Researcher: This site on an ABM domain-containing protein from Bacillales mixes hydrophobic side chains with amides and charges across helices and a strand. How does a minibinder cover the greasy parts while giving the polar groups partners to replace the water they lose?

The target sequence is: MLVIQAKLEVQEDQIAAFLKEVEPLIVASREESGNISYKLTCAVENTTEFYMIEQWEDLAAIDAHNKSKHFQAFQAGVGSMLSAPPTIQVLSTLEGK

The 63-residue starting binder is: MKILKKEIDSNGYLVVTLEDDDGNEIIAIFIRDGDRYINLFWYYKQGKYKDKDVDFDDLKLDQ

Predicted structure:
């Protein structure tokens, strides 16, 4: 099992638009056969700081997600809403380091 | 798609800057899995819209 943490810093005046655009991404991503979970979170101390916390079966599932129409569509529009480039980490269980 | 730059980031990921046929810059992040690279994430550097799918299957990342 692999965990992705994708940090998305959203411009304050774009939060409502961001939340509308991200909803179909979440719904469709949860329907992917290799997806274990797909959740958008917000920092309690900074409401413009979002994380997509994702769990995938393997690297092939992540690769398929990155090629999906719902991911392609979100990526095409999200950059104008962000205040900084995304930050990505992929983590595994302790034995998978 | 054309490779503009390759680098290894502080996490050990291969980070590739690409240019698509329309001149848009894409950042793509890869991890080595055996004898191939697996795409972990990608995004448009400038956040521009594109109506074509993006994939990296034709890239020569070992060169």

Modeller: It mainly presents its fourth strand and nearby loops. All structures and effects here are computed predictions, with nothing measured in a lab. Each mutant is built on and compared with the best design so far, the baseline.

Researcher: What does D53E do, in a binder loop?

Modeller: It is expected to enhance affinity, and becomes the baseline. Aspartate only grazes target Q72, whereas glutamate packs against it, probably because the extra methylene adds reach. Elsewhere, binder I31 shifts from target L59 to V90, and binder L40 and F41 gain target I88 and F74, respectively.

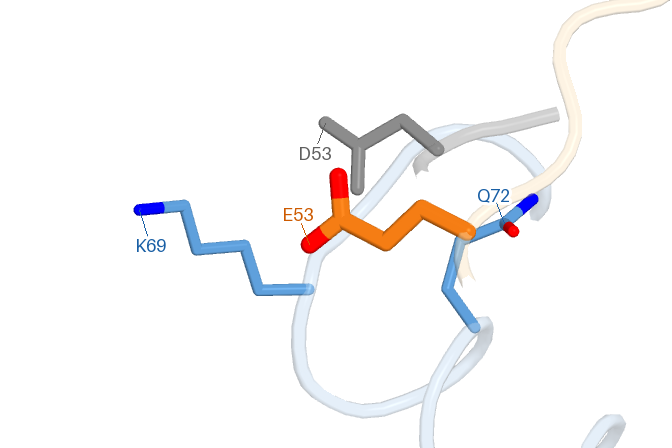
D53E near target K69 and Q72, with the old side chain gray, the new one orange and target residues blue. Throughout, dashed lines are the polar contacts of just the one model drawn; the text goes by what most predictions agree on, which may be fewer bonds.

Researcher: And F41L, on the fourth strand?

Modeller: Here affinity is expected to fall, so F41 stays. Its ring lies against target F71, F74, Q75, V78, P86 and I88, while leucine keeps only F71, P86 and I88. In this background, the smaller side chain seems to fill the patch less well.

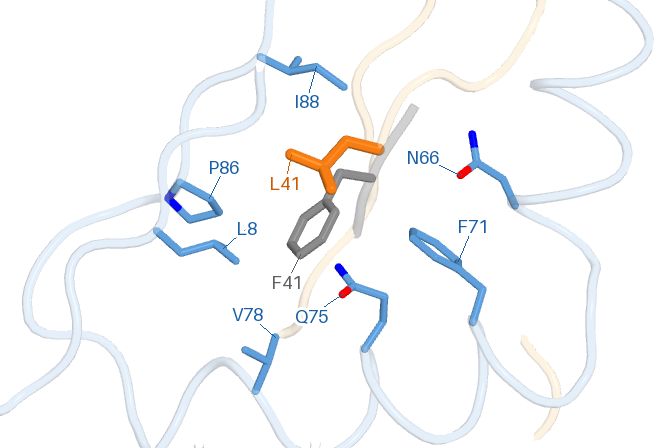
F41L among target F71, Q75, V78, P86 and I88.

Researcher: What about S10E + I29V + Q46N + D58N?

Modeller: The combination is expected to reduce affinity and is dropped. The three loop positions make no lasting target contact before or after. On the third strand, I29V loses a light touch with target P86, while binder F41 loses target F74 and V78. Looser packing may be responsible, but no single replacement can be blamed.

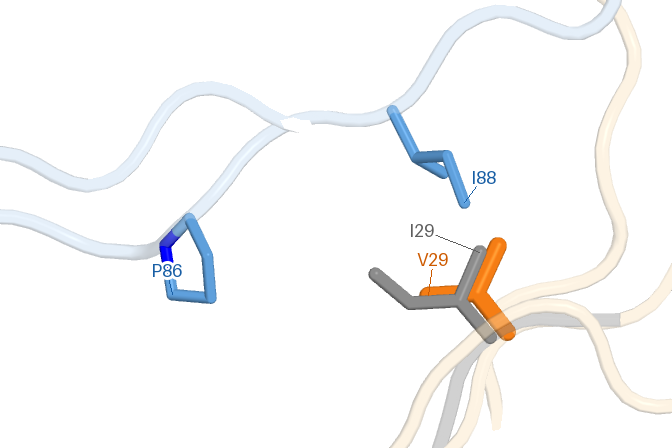
I29V beside target P86 and I88.

Researcher: How does I29V + F41N + Y44D + V54I fare?

Modeller: A large reduction in affinity is expected, so the baseline stands. Binder N41 hydrogen-bonds to target Q75 but retains only I88 from the ring's packing partners. Y44D gives up packing with target A76, and V54I loses a backbone hydrogen bond to target Q72. The new polar bond apparently cannot repay these losses.

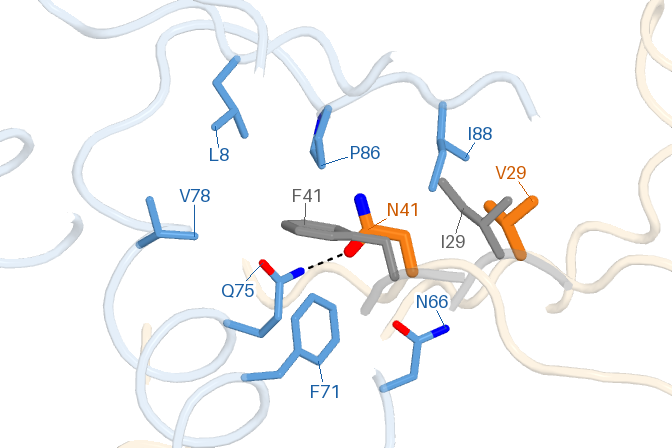
F41N and I29V with target F71, Q75, V78, P86 and I88.

Researcher: What happens with Y49R + V54F, both in loop positions?

Modeller: This pair is expected to enhance affinity and is carried forward. The contacts do not explain why. Binder position 49 still brushes target A76, position 54 keeps its backbone bond to target Q72, and binder D57 even comes near the like-charged target D63.

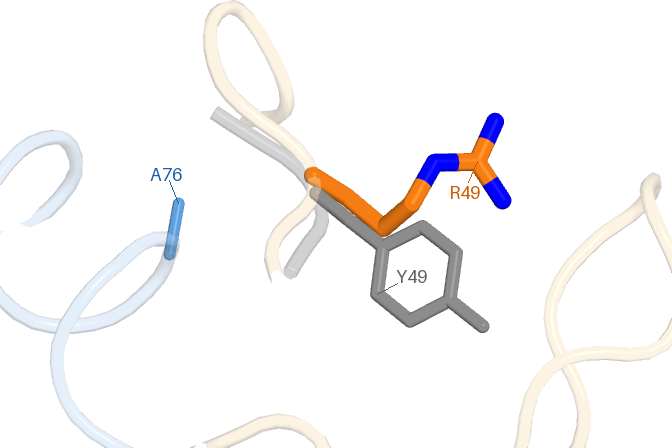
Y49R next to target A76.

Researcher: And D33M + W42Y + Y44H + D57W?

Modeller: That is expected to reduce affinity sharply, and is discarded. The mutant cannot be placed reliably on the target. In the baseline, binder W42 packs against target Q72, Q75 and A76 and hydrogen-bonds to both glutamines. Binder D33 rests on target L59, and binder D57 forms a salt bridge with target K67. Disturbing any of these could contribute.

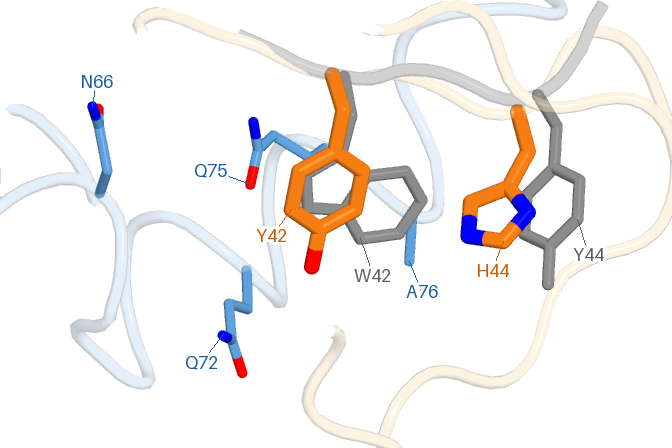
W42Y and Y44H near target N66, Q72, Q75 and A76.

Researcher: What does E53T change?

Modeller: Predicted affinity is about the same, and E53 stays. Threonine loses glutamate's salt bridge to target K69 but still packs against target Q72, suggesting that the charge pair adds little.

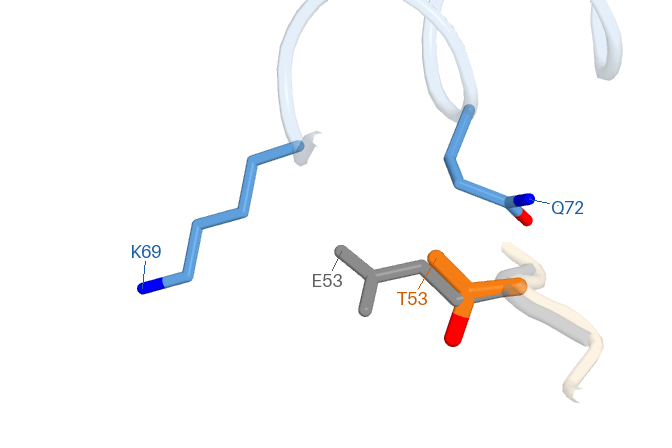
E53T beside target K69 and Q72.

Researcher: What about L40E, on the fourth strand?

Modeller: This replacement alone is expected to reduce affinity greatly, so leucine is kept. Binder L40 packs against target I88 and V90 while its backbone hydrogen-bonds to target N66. With glutamate, no dependable bound arrangement emerges, plausibly because burying a carboxylate against hydrocarbon strips away its water without compensation.

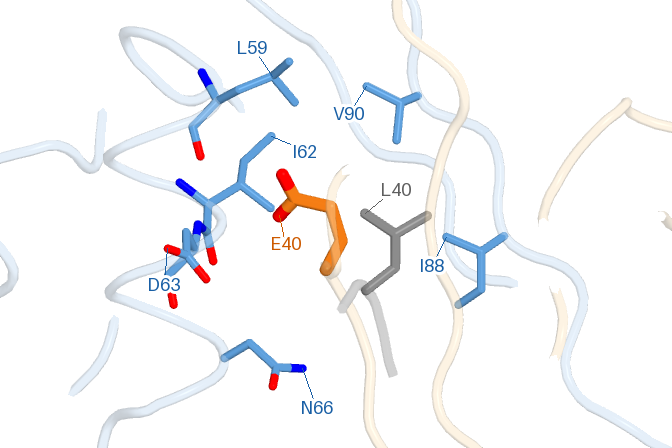
L40E laid onto the earlier design's pose, near target I62, N66, I88 and V90.

Researcher: And I38H + L40T + W42T + R49G?

Modeller: Much lower affinity is expected, and none is retained. The binder's placement becomes uncertain, so only the old contacts guide us. Binder I38 covers target L59 and D63, L40 covers the target strand, and W42 lies along a target helix. Small, polar threonines probably cannot supply the same surface, though the effects are not separated.

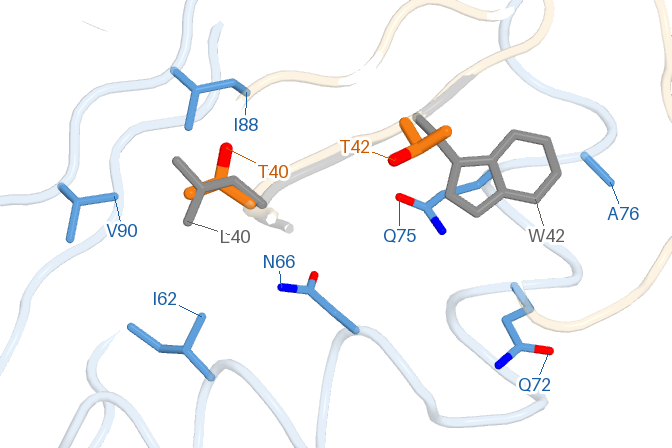
L40T and W42T with target N66, Q72, Q75, I88 and V90.

Researcher: What if R49Y restores the original tyrosine?

Modeller: The reversal is expected to reduce affinity, so R49 remains. Tyrosine turns a glancing contact with target A76 into a hydrogen bond between backbones, and binder K48 gains a salt bridge to target E21. However, binder N39 loses its bond and packing with target N66, and binder F41 loses target F71. Arginine may help indirectly, through how the strand sits.

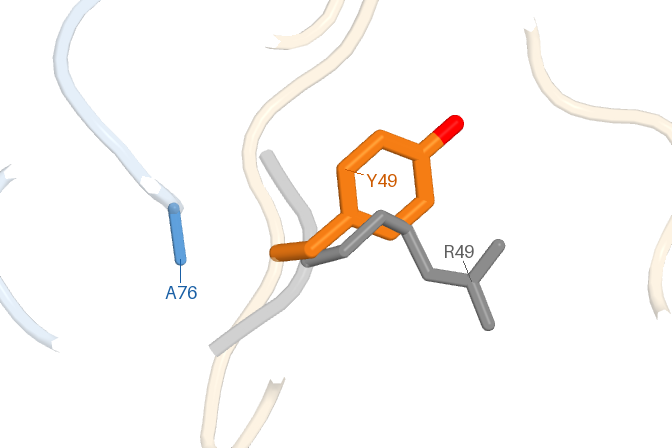
R49Y next to target A76.

Researcher: How about N24E + N39Q + K48N + E53F?

Modeller: Expected affinity drops, leaving the baseline in place. N39Q exchanges side-chain bonding and packing with target N66 for a backbone bond. Binder F53 packs against target K67 and Q72 but loses the K69 salt bridge. Binder N48 meets target G77, and position 24 stays out of steady contact. The loss at N66 is one possible cause.

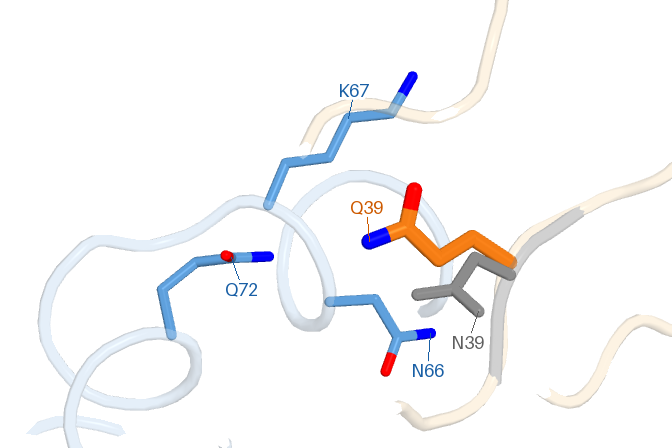
N39Q near target N66, K67 and Q72.

Researcher: And N39S by itself?

Modeller: Serine is expected to reduce affinity and is not adopted. Like glutamine, it leaves only a backbone bond to target N66. Binder F41 also loses target F71 and F74, and binder W42 its bond to target Q72. Asparagine appears to have the length that suits this strand position.

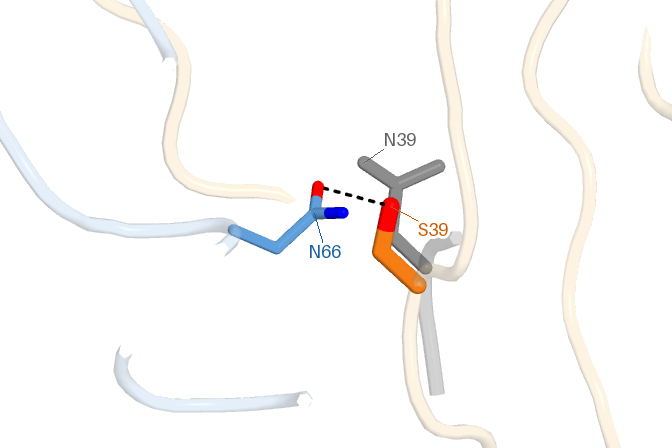
N39S beside target N66.

Researcher: What comes of I31L + I38A + F41I + K52R?

Modeller: Affinity is expected to fall steeply, so the baseline holds. No trustworthy pose remains to inspect. Originally, binder I31 meets target V90, I38 meets target L59 and D63, and F41 fills the patch around target F71, while K52 only skims the surface. Reshaping three hydrophobic contacts together may undo the fit.

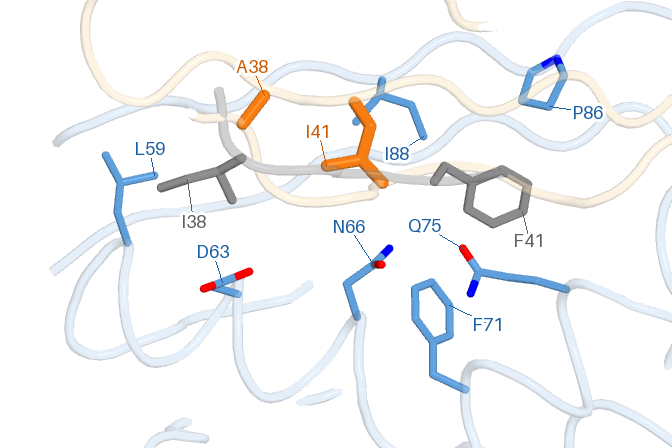
F41I and I38A laid onto the earlier design's pose, near target L59, D63, F71, P86 and I88.

Researcher: What if F54V puts valine back?

Modeller: Reduced affinity is expected, so F54 stays. Both residues make the backbone bond to target Q72, and valine even relieves the closeness of binder D57 to target D63. The contacts leave the preference for phenylalanine unexplained.

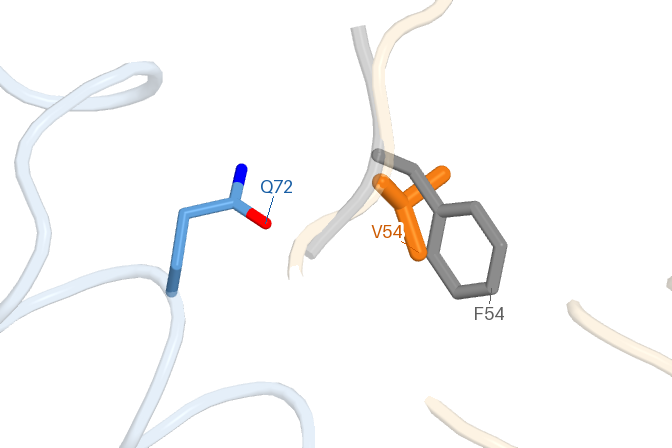
F54V beside target Q72.

Researcher: And Y13M + I38R + Y43V + Y44L?

Modeller: This mutant is expected to reduce affinity substantially and is set aside. Binder R38 gains a salt bridge to target D63, V43 still packs against target G79 and P86, and binder L44 remains peripheral. But Y13M, on the second strand, removes a hydrogen bond to the backbone of target V90, and binder N39 loses its hold on target N66. Those losses may outweigh the gains.

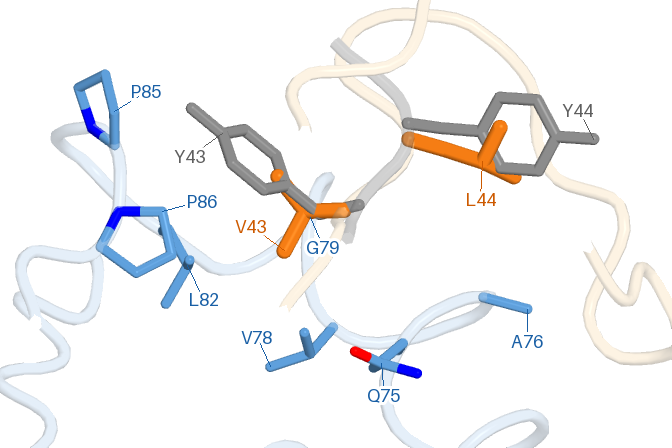
Y43V and Y44L near target Q75, A76, G79 and P86.

Researcher: What about F41L + Q46K + E53Y + K60P?

Modeller: Together they are expected to enhance affinity, giving a new baseline. Binder Y53 gives up the salt bridge to target K69, packs against target K67 and Q72, and hydrogen-bonds to the K67 backbone. Binder L41 packs only against target Q75 and P86, while binder I29 gains target I88. Loop positions 46 and 60 still make no lasting contact. Tyrosine's ring and hydroxyl might offset the smaller leucine, which was unfavorable alone in an earlier background, but no mutant isolates that contribution.

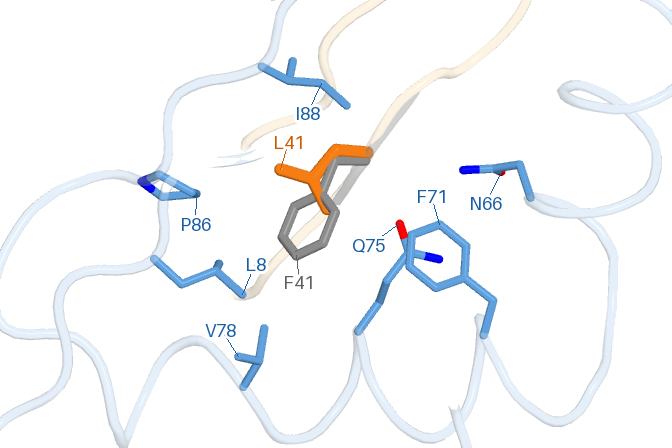
F41L among target F71, Q75, V78, P86 and I88.

Researcher: Which design is best overall?

Modeller: This one, carrying F41L + Q46K + Y49R + D53Y + V54F + K60P relative to the start. Its interface is confidently predicted, and its expected affinity is far higher than the starting binder's.

Its sequence is: MKILKKEIDSNGYLVVTLEDDDGNEIIAIFIRDGDRYINLLWYYKKGKRKDKYFDFDDLPLDQ

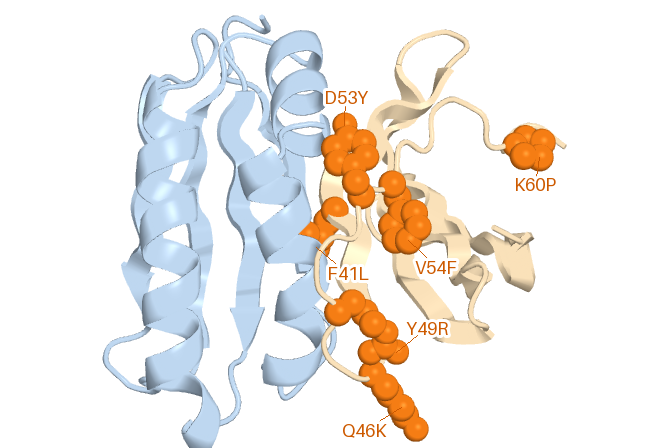
The final complex, with the target pale blue, the binder pale orange and side chains that differ from the start as orange spheres.

Researcher: So what does this target want from a binder?

Modeller: The predictions favor a largely hydrophobic fourth strand: I38 against target L59, L40 against target I88 and V90, W42 along target Q72 and Q75, and Y43 against target P86. The evidence is clearest for L40, since the others change only in groups. Binder position 41 prefers phenylalanine in the direct comparison, though leucine fits within the best combination.

Around that strand, they favor binder Y13 bonding to the target backbone, a side chain at 53 that packs against target Q72, arginine at 49 and phenylalanine at 54. Asparagine is favored at 39, although its bond to target N66 is not evident in the final complex. They disfavor a negative charge at 40, serine at 39, and shrinking several hydrophobic side chains or making them polar at once. A new salt bridge or hydrogen bond does not guarantee a predicted gain when existing contacts are lost.